# An antibody Fv against a WYL domain-containing protein

The starting design was an antibody Fv that sat across the strands and nearby loops of a WYL domain-containing protein from Crateriforma.

Target sequence: MTERELKRMRSLLMKASDPDRYAARIQYIDADGKVTDRIISPIRMTTPTTVRALCLQREEVRQFRLASIRTIELVPAHEVTMGRESEW

Starting design: VH: EVQLVESGGGLVQPGGSLRLSCAASGYTFTDYEIHWVRQAPGKGLEWIGGIDPGGGYTIFSPKFKGRFTISADTSKNTAYLQMNSLRAEDTAVYYCAREDDILPFSYWGQGTLVTVSS VL: DIQMTQSPSSLSASVGDRVTITCRASSSDPRLVVHWYQQKPGKAPKLLIYSSSKLQSGVPSRFSGSRSGTDFTLTISSLQPEDFATYYCQQNLTTSTFGQGTKVEIK

Computed backbone of the complex, before any changes:
Amino acid sequence: MTERELKRMRSLLMKASDPDRYAARIQYIDADGKVTDRIISPIRMTTPTTVRALCLQREEVRQFRLASIRTIELVPAHEVTMGRESEW
Amino acid sequence: EVQLVESGGGLVQPGGSLRLSCAASGYTFTDYEIHWVRQAPGKGLEWIGGIDPGGGYTIFSPKFKGRFTISADTSKNTAYLQMNSLRAEDTAVYYCAREDDILPFSYWGQGTLVTVSS
Amino acid sequence: DIQMTQSPSSLSASVGDRVTITCRASSSDPRLVVHWYQQKPGKAPKLLIYSSSKLQSGVPSRFSGSRSGTDFTLTISSLQPEDFATYYCQQNLTTSTFGQGTKVEIK
Repeated sequence: MTERELKRMRSLLMKASDPDRYAARIQYIDADGKVTDRIISPIRMTTPTTVRALCLQREEVRQFRLASIRTIELVPAHEVTMGRESEW
Repeated sequence: EVQLVESGGGLVQPGGSLRLSCAASGYTFTDYEIHWVRQAPGKGLEWIGGIDPGGGYTIFSPKFKGRFTISADTSKNTAYLQMNSLRAEDTAVYYCAREDDILPFSYWGQGTLVTVSS
Repeated sequence: DIQMTQSPSSLSASVGDRVTITCRASSSDPRLVVHWYQQKPGKAPKLLIYSSSKLQSGVPSRFSGSRSGTDFTLTISSLQPEDFATYYCQQNLTTSTFGQGTKVEIK
């Protein structure tokens, strides 16, 4: 992952860290190589390459490794609800 | 097998300094954060701070920022807690713990006792 | 920092009783989760529940966790003799904070 790609991803995660305005939809590569679709609410960057976030579908807070995020896009907060997303 | 072993505890005078070590084994040291938690005799758990050993990034409880520092030596798979200007209220068992991606503190060391007394 | 006010500070119960321990967070952030630990005398804490309601591997199913607003609850559905311990909640939204602990004594 290039430094330009990391900078863009950090910018989107920062915007999505305002839970009143946004969440982030990501494709995430799990440790076993499986790609999963997730809606996350970022809390903070824990390092320049990892982010702590609530995964809305799993109702689980965890560290996400930026290198394992395949795609990312902002989702308006009004289209999702914290802990109530059922259609992903 | 994941293991964390603290060392460096002992008796120290007020105003003194002490460096604790957390030797990690059984996993790739740079993959996970190491955190320090202390427990005064008969008291509860108190989080001090943590480090990402791969990048050297740290986070601290506001209470301990300035007096305590956390570092790591990746060649020795060891994290350190440097404690300065020690006071009687710093008397505690000091633990290190590993934070996983999904799990918080799932692996702990046995603890090392620090006694600050005249 | 987010404070975790844990109650009760101690309790006594009989084997088979349902035990409930509560932590109240000073923040209503919907991303906040709470983790629960068990600690026996002379031992390091052991993780029981993570992300408020998820059971750690190897932990008996009589342990459960839940959230209602800013209140987070650990429940032991049927207390066993080996459950004599002190229990702590922990939040780690940005920094980390433990509750004060609850000592559970078996009658």

Numbering runs sequentially along each chain; binder residues are marked VH or VL, and all others are the target's. VH Glu99 and VH Asp101 formed salt bridges with Arg52 and Arg65, while CDR-H2 rested on Thr47 and Pro48. VL supplied hydrophobic packing and hydrogen bonds to the target's backbone. All structures and binding outcomes here were computed, not measured.

## CDR-H3 and the surrounding loops

The first step swapped VH Ile59 to Arg, VH Asp101 to Asn and VH Ile102 to Glu, and the Fv ended up a far weaker predicted binder. VH Ile59, in CDR-H2, had only grazed Arg44. In CDR-H3, VH Asp101 had paired with Arg65 and the Gln63 backbone, and VH Ile102 had lain against Glu60 and Arg62. The variant could not be placed reliably, and no single substitution could be blamed.

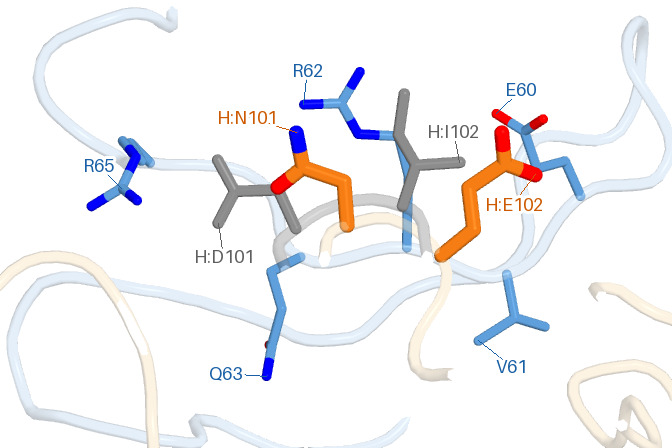
VH Ile102 to Glu and VH Asp101 to Asn, overlaid on the earlier pose near Glu60, Arg62 and Arg65, with old side chains gray, new ones orange and target residues blue. Throughout, dashed lines are the polar contacts of just the one model drawn; the text goes by what most predictions agree on, which may be fewer bonds.

In the variant with only VH Ile102 to Arg, predicted recognition was far poorer. No dependable pose emerged, but a positive charge may have been unwelcome where isoleucine had touched Arg62.

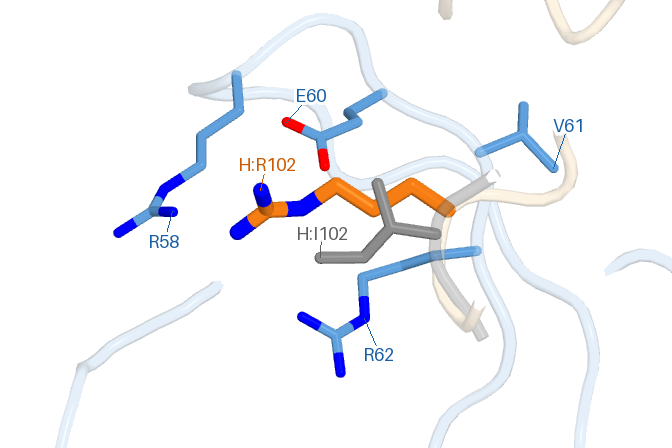
VH Ile102 to Arg, with Arg58, Glu60 and Arg62.

VL Thr94 to Ile, in CDR-L3, was predicted to leave the Fv binding far less tightly. Threonine had leaned on Arg44 and hydrogen-bonded to it through the backbone. Isoleucine could in principle do both, and without a trustworthy pose the loss went unexplained.

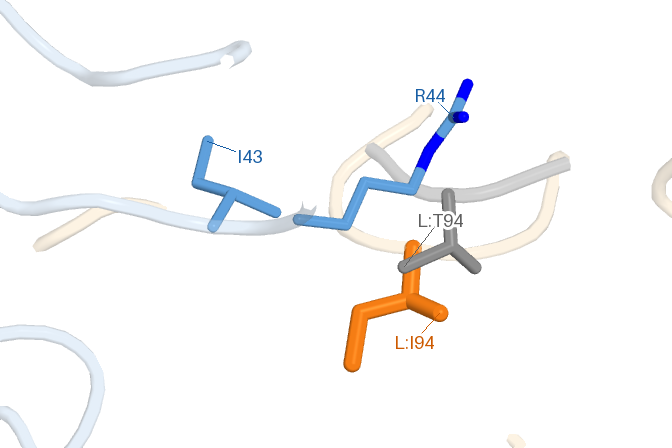
VL Thr94 to Ile, with Ile43 and Arg44.

For VH Asp101 to Asn with VL Lys54 to Tyr, the computed call was much worse. Asparagine lacked the charge that had paired with Arg65, and the CDR-L2 lysine had bonded to the Arg58 backbone. Either change might have mattered, as the new placement was uncertain.

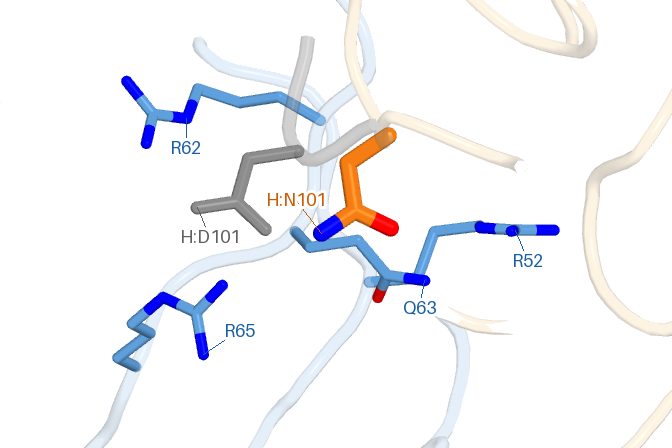
VH Asp101 to Asn, overlaid on the earlier pose near Arg62, Gln63 and Arg65.

Swapping VH Ile102 to Gly, VL Ser51 to His and VL Thr94 to Asp gave a much weaker predicted binder, with no credible pose. Glycine removed the side chain that had met Arg62. Histidine may have crowded the spot where the small CDR-L2 serine had touched Glu60 and bonded to the Val61 backbone.

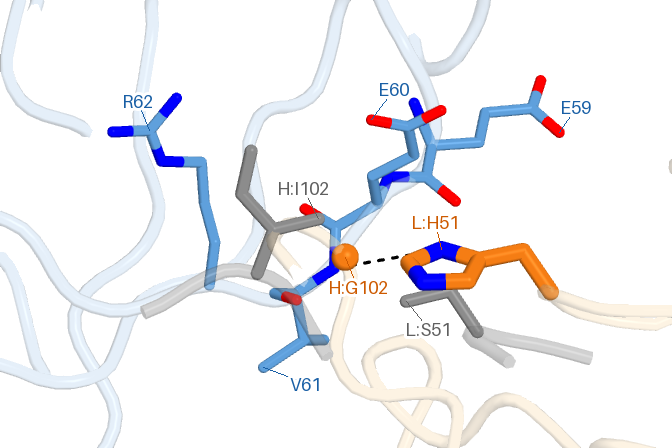
VL Ser51 to His and VH Ile102 to Gly, with Glu60, Val61 and Arg62.

With VH Tyr32 to Lys, VH Tyr57 to Pro and VL Ser51 to Asp, modelled recognition was far poorer. The pose was unresolved, but the old geometry would have put lysine near Arg65 and aspartate near Glu60, suggesting repulsion. Proline also removed the ring that had covered Thr47 and Pro48. The starting Fv remained the working design.

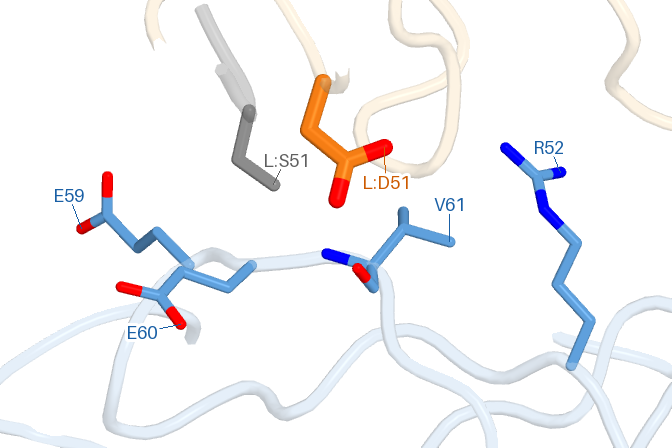
VL Ser51 to Asp, with Glu59, Glu60 and Val61.

## The VL loops

Together, VL Pro30 to Tyr, VL Lys54 to His and VL Thr94 to Ile were predicted to leave the Fv binding more tightly, and became part of the working design. In CDR-L1, proline's contact with Met82 gave way to tyrosine's with Leu54. Histidine bonded to the backbone of Glu59 as well as Arg58, and isoleucine kept the backbone bond to Arg44.

Elsewhere, VH Asp31 and VH Glu33 gained salt bridges to Arg65 and Arg44, while VH Tyr57 left Thr47 and Pro48. Since the isoleucine had fared badly alone, its effect apparently depended on its companions.

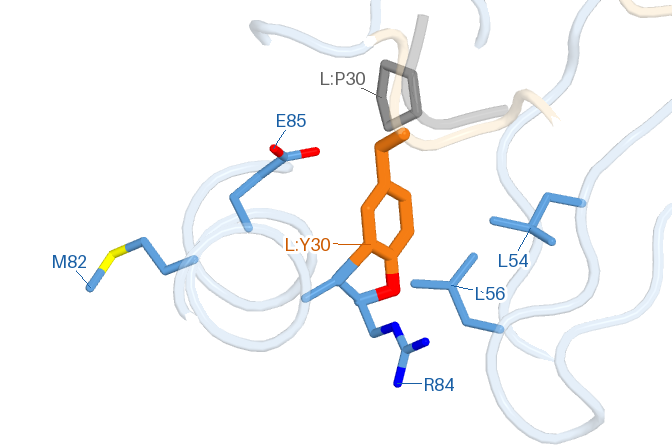
VL Pro30 to Tyr, with Leu54, Leu56 and Met82.

## CDR-H2 and the Thr47 patch

For VH Gly55 to Glu with VH Tyr57 to Val, the computed call was better, and both were kept. Glycine had scarcely reached Pro48, whereas glutamate lay against Thr47 and Thr49 and hydrogen-bonded to both, plausibly because threonine hydroxyls suit a carboxylate. Valine restored packing against Thr47. VH Asp101 also gained a salt bridge to Arg62 and VH Glu33 a bond to Gln63, although the previous step's new salt bridges disappeared.

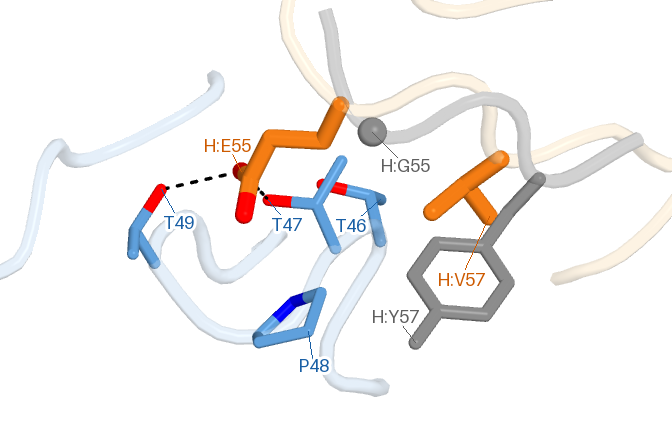
VH Gly55 to Glu and VH Tyr57 to Val near Thr47, Pro48 and Thr49, with the old binder overlaid on the new pose.

The next step swapped VH Asp52 to His, giving a stronger predicted binder that was carried forward. Both side chains touched Thr47, and VH Glu33 lost its bond to Gln63, so the contacts did not explain the gain.

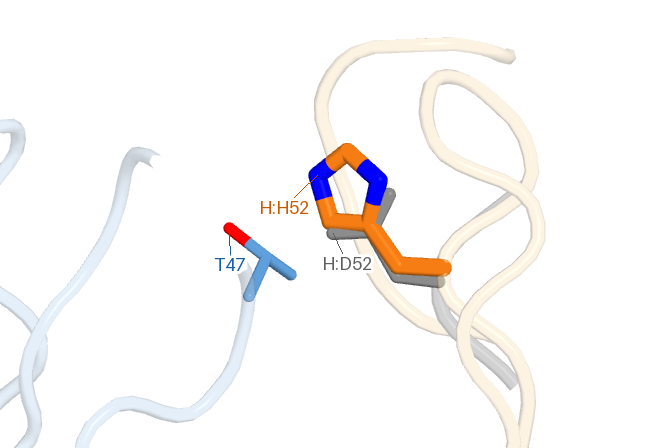
VH Asp52 to His, with Thr47.

## CDR-H3, CDR-L1 and CDR-L3

When VH Ile102 to Arg was tried in this working design, predicted recognition was poorer, and isoleucine stayed. Arginine preserved the packing against Arg62 and formed a salt bridge with Glu60, but its charge lay close to Arg58 and Arg62. Repulsion probably outweighed the new pairing.

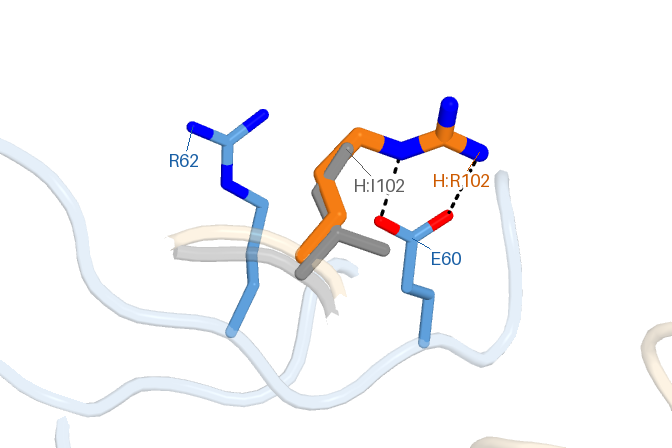
VH Ile102 to Arg, with Glu60 and Arg62.

VH Asp100 to Thr, VL Tyr30 to Arg and VL Leu93 to Phe were predicted to leave the Fv binding more tightly, and all were retained. The tyrosine had by then been contacting Pro19, Ser41 and Leu54; arginine instead formed a salt bridge with Asp20 and lay against Trp88. Phenylalanine covered Ile43 as leucine had, threonine brushed Gln63 where aspartate had lacked a steady partner, and VH Glu33 regained its Gln63 bond. The new charge pair was a plausible contributor, though it was never isolated.

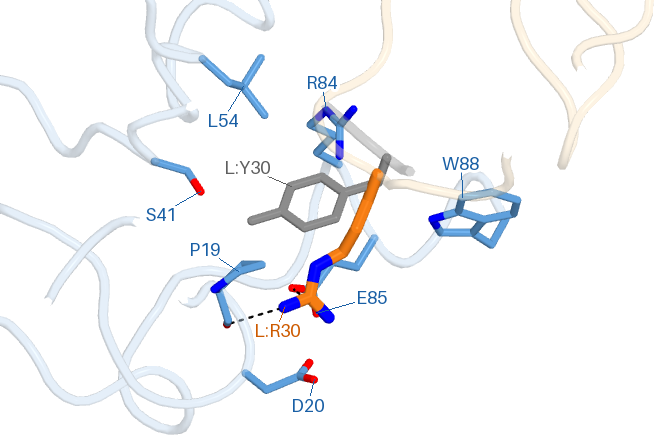
VL Tyr30 to Arg, with Pro19, Asp20, Leu54 and Trp88.

For VL Arg31 to Trp, the computed call was far worse, so arginine stayed. It had nestled among Pro19, Ser41, Ile43 and Leu54 while bonding to the backbones of Ser17 and Pro42. Tryptophan kept much of the packing and bonded to Ser41, but lost Ile43 and both backbone partners. This site seemed to need arginine's reach and hydrogen-bond donors more than aromatic bulk.

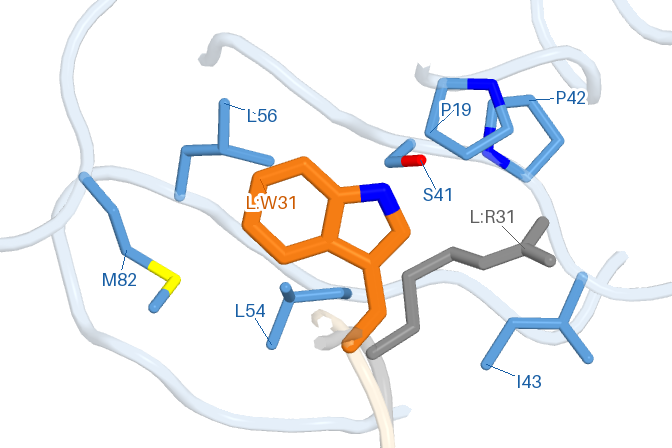
VL Arg31 to Trp, with Pro19, Ser41, Pro42 and Ile43.

Swapping VL Arg30 to Glu, VL Leu32 to Glu and VL Ile94 to Val produced a far weaker predicted binder in a different pose, and it was dropped. VL Glu30 lost Asp20 and Trp88 and only skimmed Met14. VL Glu32, replacing an unengaged leucine, met Met14 and Lys15 but sat near the like-charged Asp18. Valine kept the backbone bond to Arg44 while its packing moved to Met45. The added acids probably suited this aspartate-bearing stretch poorly.

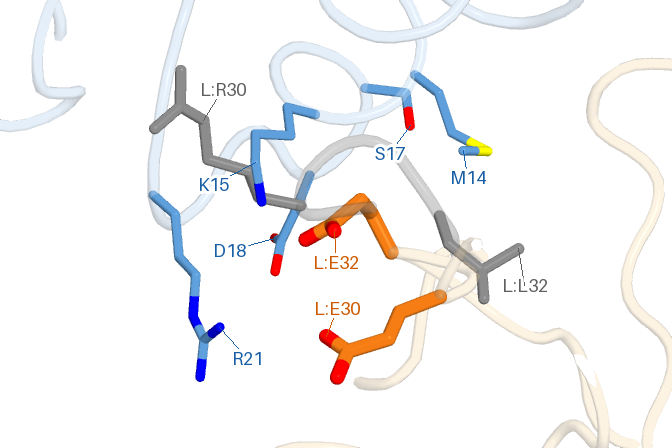
VL Arg30 to Glu and VL Leu32 to Glu near Met14, Lys15 and Asp18, with the old binder overlaid on the new pose.

## The CDR-L1 flanks and the Glu59 to Arg65 strand

In the variant with VL Asp29 to Gly, VL Leu32 to Pro and VL Tyr50 to Lys, predicted recognition was far poorer, and nothing was kept. Neither CDR-L1 residue had held a steady contact, and the framework tyrosine had only glanced off Glu60. No reliable pose was found; glycine and proline may have disturbed the loop presenting VL Arg30 and VL Arg31.

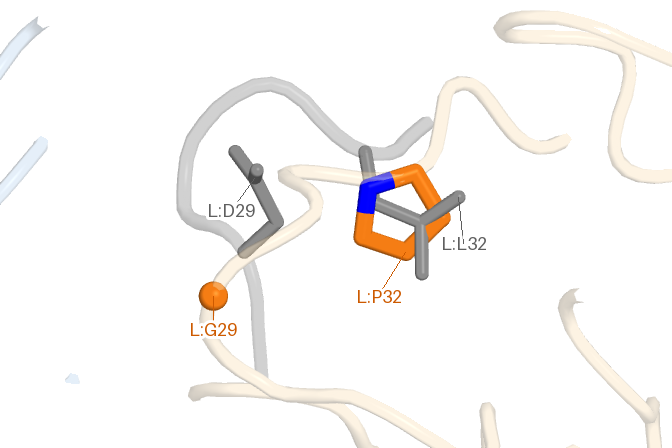
VL Asp29 to Gly and VL Leu32 to Pro, overlaid on the earlier pose, with no target residue near enough to draw.

VH Val57 to Tyr, VL Ser28 to Asn and VL Ser51 to Phe were predicted to leave the Fv binding far less tightly, and were discarded. Valine had rested on Thr47, while VL Ser28 had no regular partner. The placement was doubtful, but phenylalanine may have been too large for the niche of VL Ser51, and its side chain could not bond to the Val61 backbone.

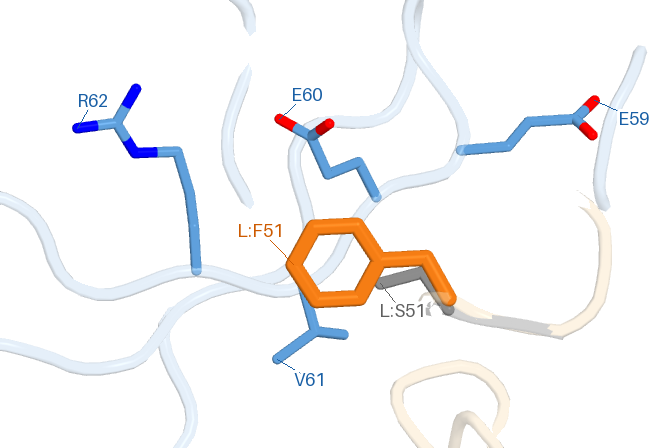
VL Ser51 to Phe, overlaid on the earlier pose near Glu60 and Val61.

For VH Asp101 to Leu, VL Ser28 to Tyr and VL Arg30 to Tyr, the computed call was no real difference, and the working design stood. Leucine gave up the salt bridges to Arg62 and Arg65, but kept the backbone pairing with Gln63 and packed against Gln63 and Arg65. VL Tyr30 exchanged Asp20 and Trp88 for Pro19, Ser41 and Leu54, VL Tyr28 stayed unengaged, and VH Asp31 lost its bond to Arg65. New packing may have offset the lost charge pairs.

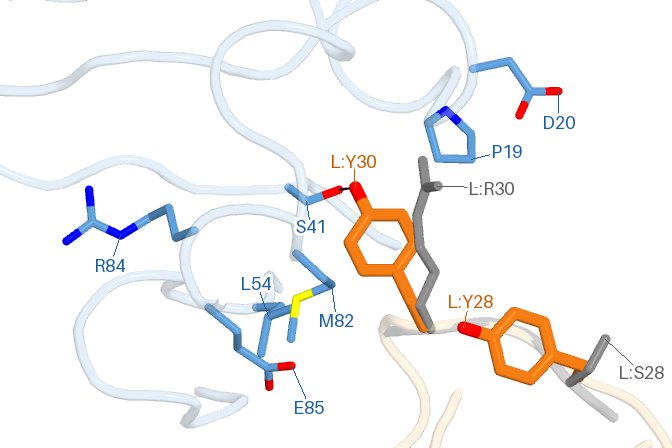
VL Arg30 to Tyr and VL Ser28 to Tyr, with Pro19, Asp20, Ser41 and Leu54.

## The whole interface

The best design, predicted to bind far better than the start and confidently placed, carried VH His52, Glu55, Val57 and Thr100 together with VL Arg30, His54, Phe93 and Ile94.

Final design: VH: EVQLVESGGGLVQPGGSLRLSCAASGYTFTDYEIHWVRQAPGKGLEWIGGIHPGEGVTIFSPKFKGRFTISADTSKNTAYLQMNSLRAEDTAVYYCARETDILPFSYWGQGTLVTVSS VL: DIQMTQSPSSLSASVGDRVTITCRASSSDRRLVVHWYQQKPGKAPKLLIYSSSHLQSGVPSRFSGSRSGTDFTLTISSLQPEDFATYYCQQNFITSTFGQGTKVEIK

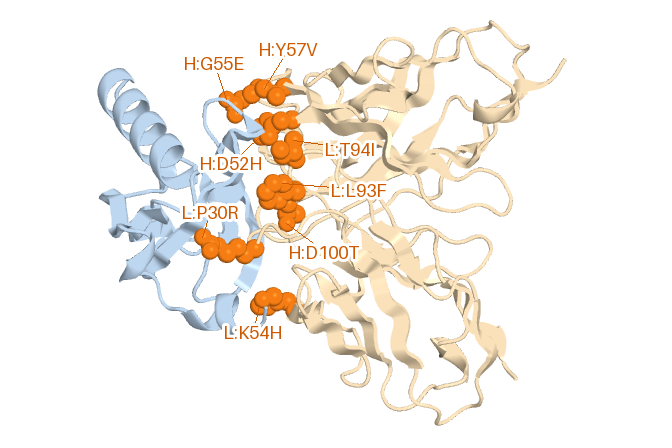
The final complex, with the target pale blue, the binder pale orange and side chains that differ from the start as orange spheres.

In VL, the predictions favored Arg31 most clearly, reaching the target's backbone at Ser17 and Pro42. They also favored designs with a small hydrogen-bonding residue at VL 51, histidine at VL 54 and a hydrophobic side chain at VL 93 over Ile43. VL 30 accommodated arginine toward Asp20 or tyrosine toward Leu54, while VL 94 held Arg44 through its backbone, with a side-chain preference that depended on context.

In VH, they favored His52, Glu55 and Val57 around the target's Thr47 and Thr49, an acid at VH 99 facing Arg52, and uncharged isoleucine at VH 102 against Arg62. VH 101 paired with the Gln63 backbone as either aspartate or leucine. The clearest things to avoid were arginine at VH 102 and tryptophan at VL 31. Combined substitutions argued, less directly, against bulk or negative charge at VL 51, asparagine at VH 101, and new acids, glycine or proline around the CDR-L1 arginines.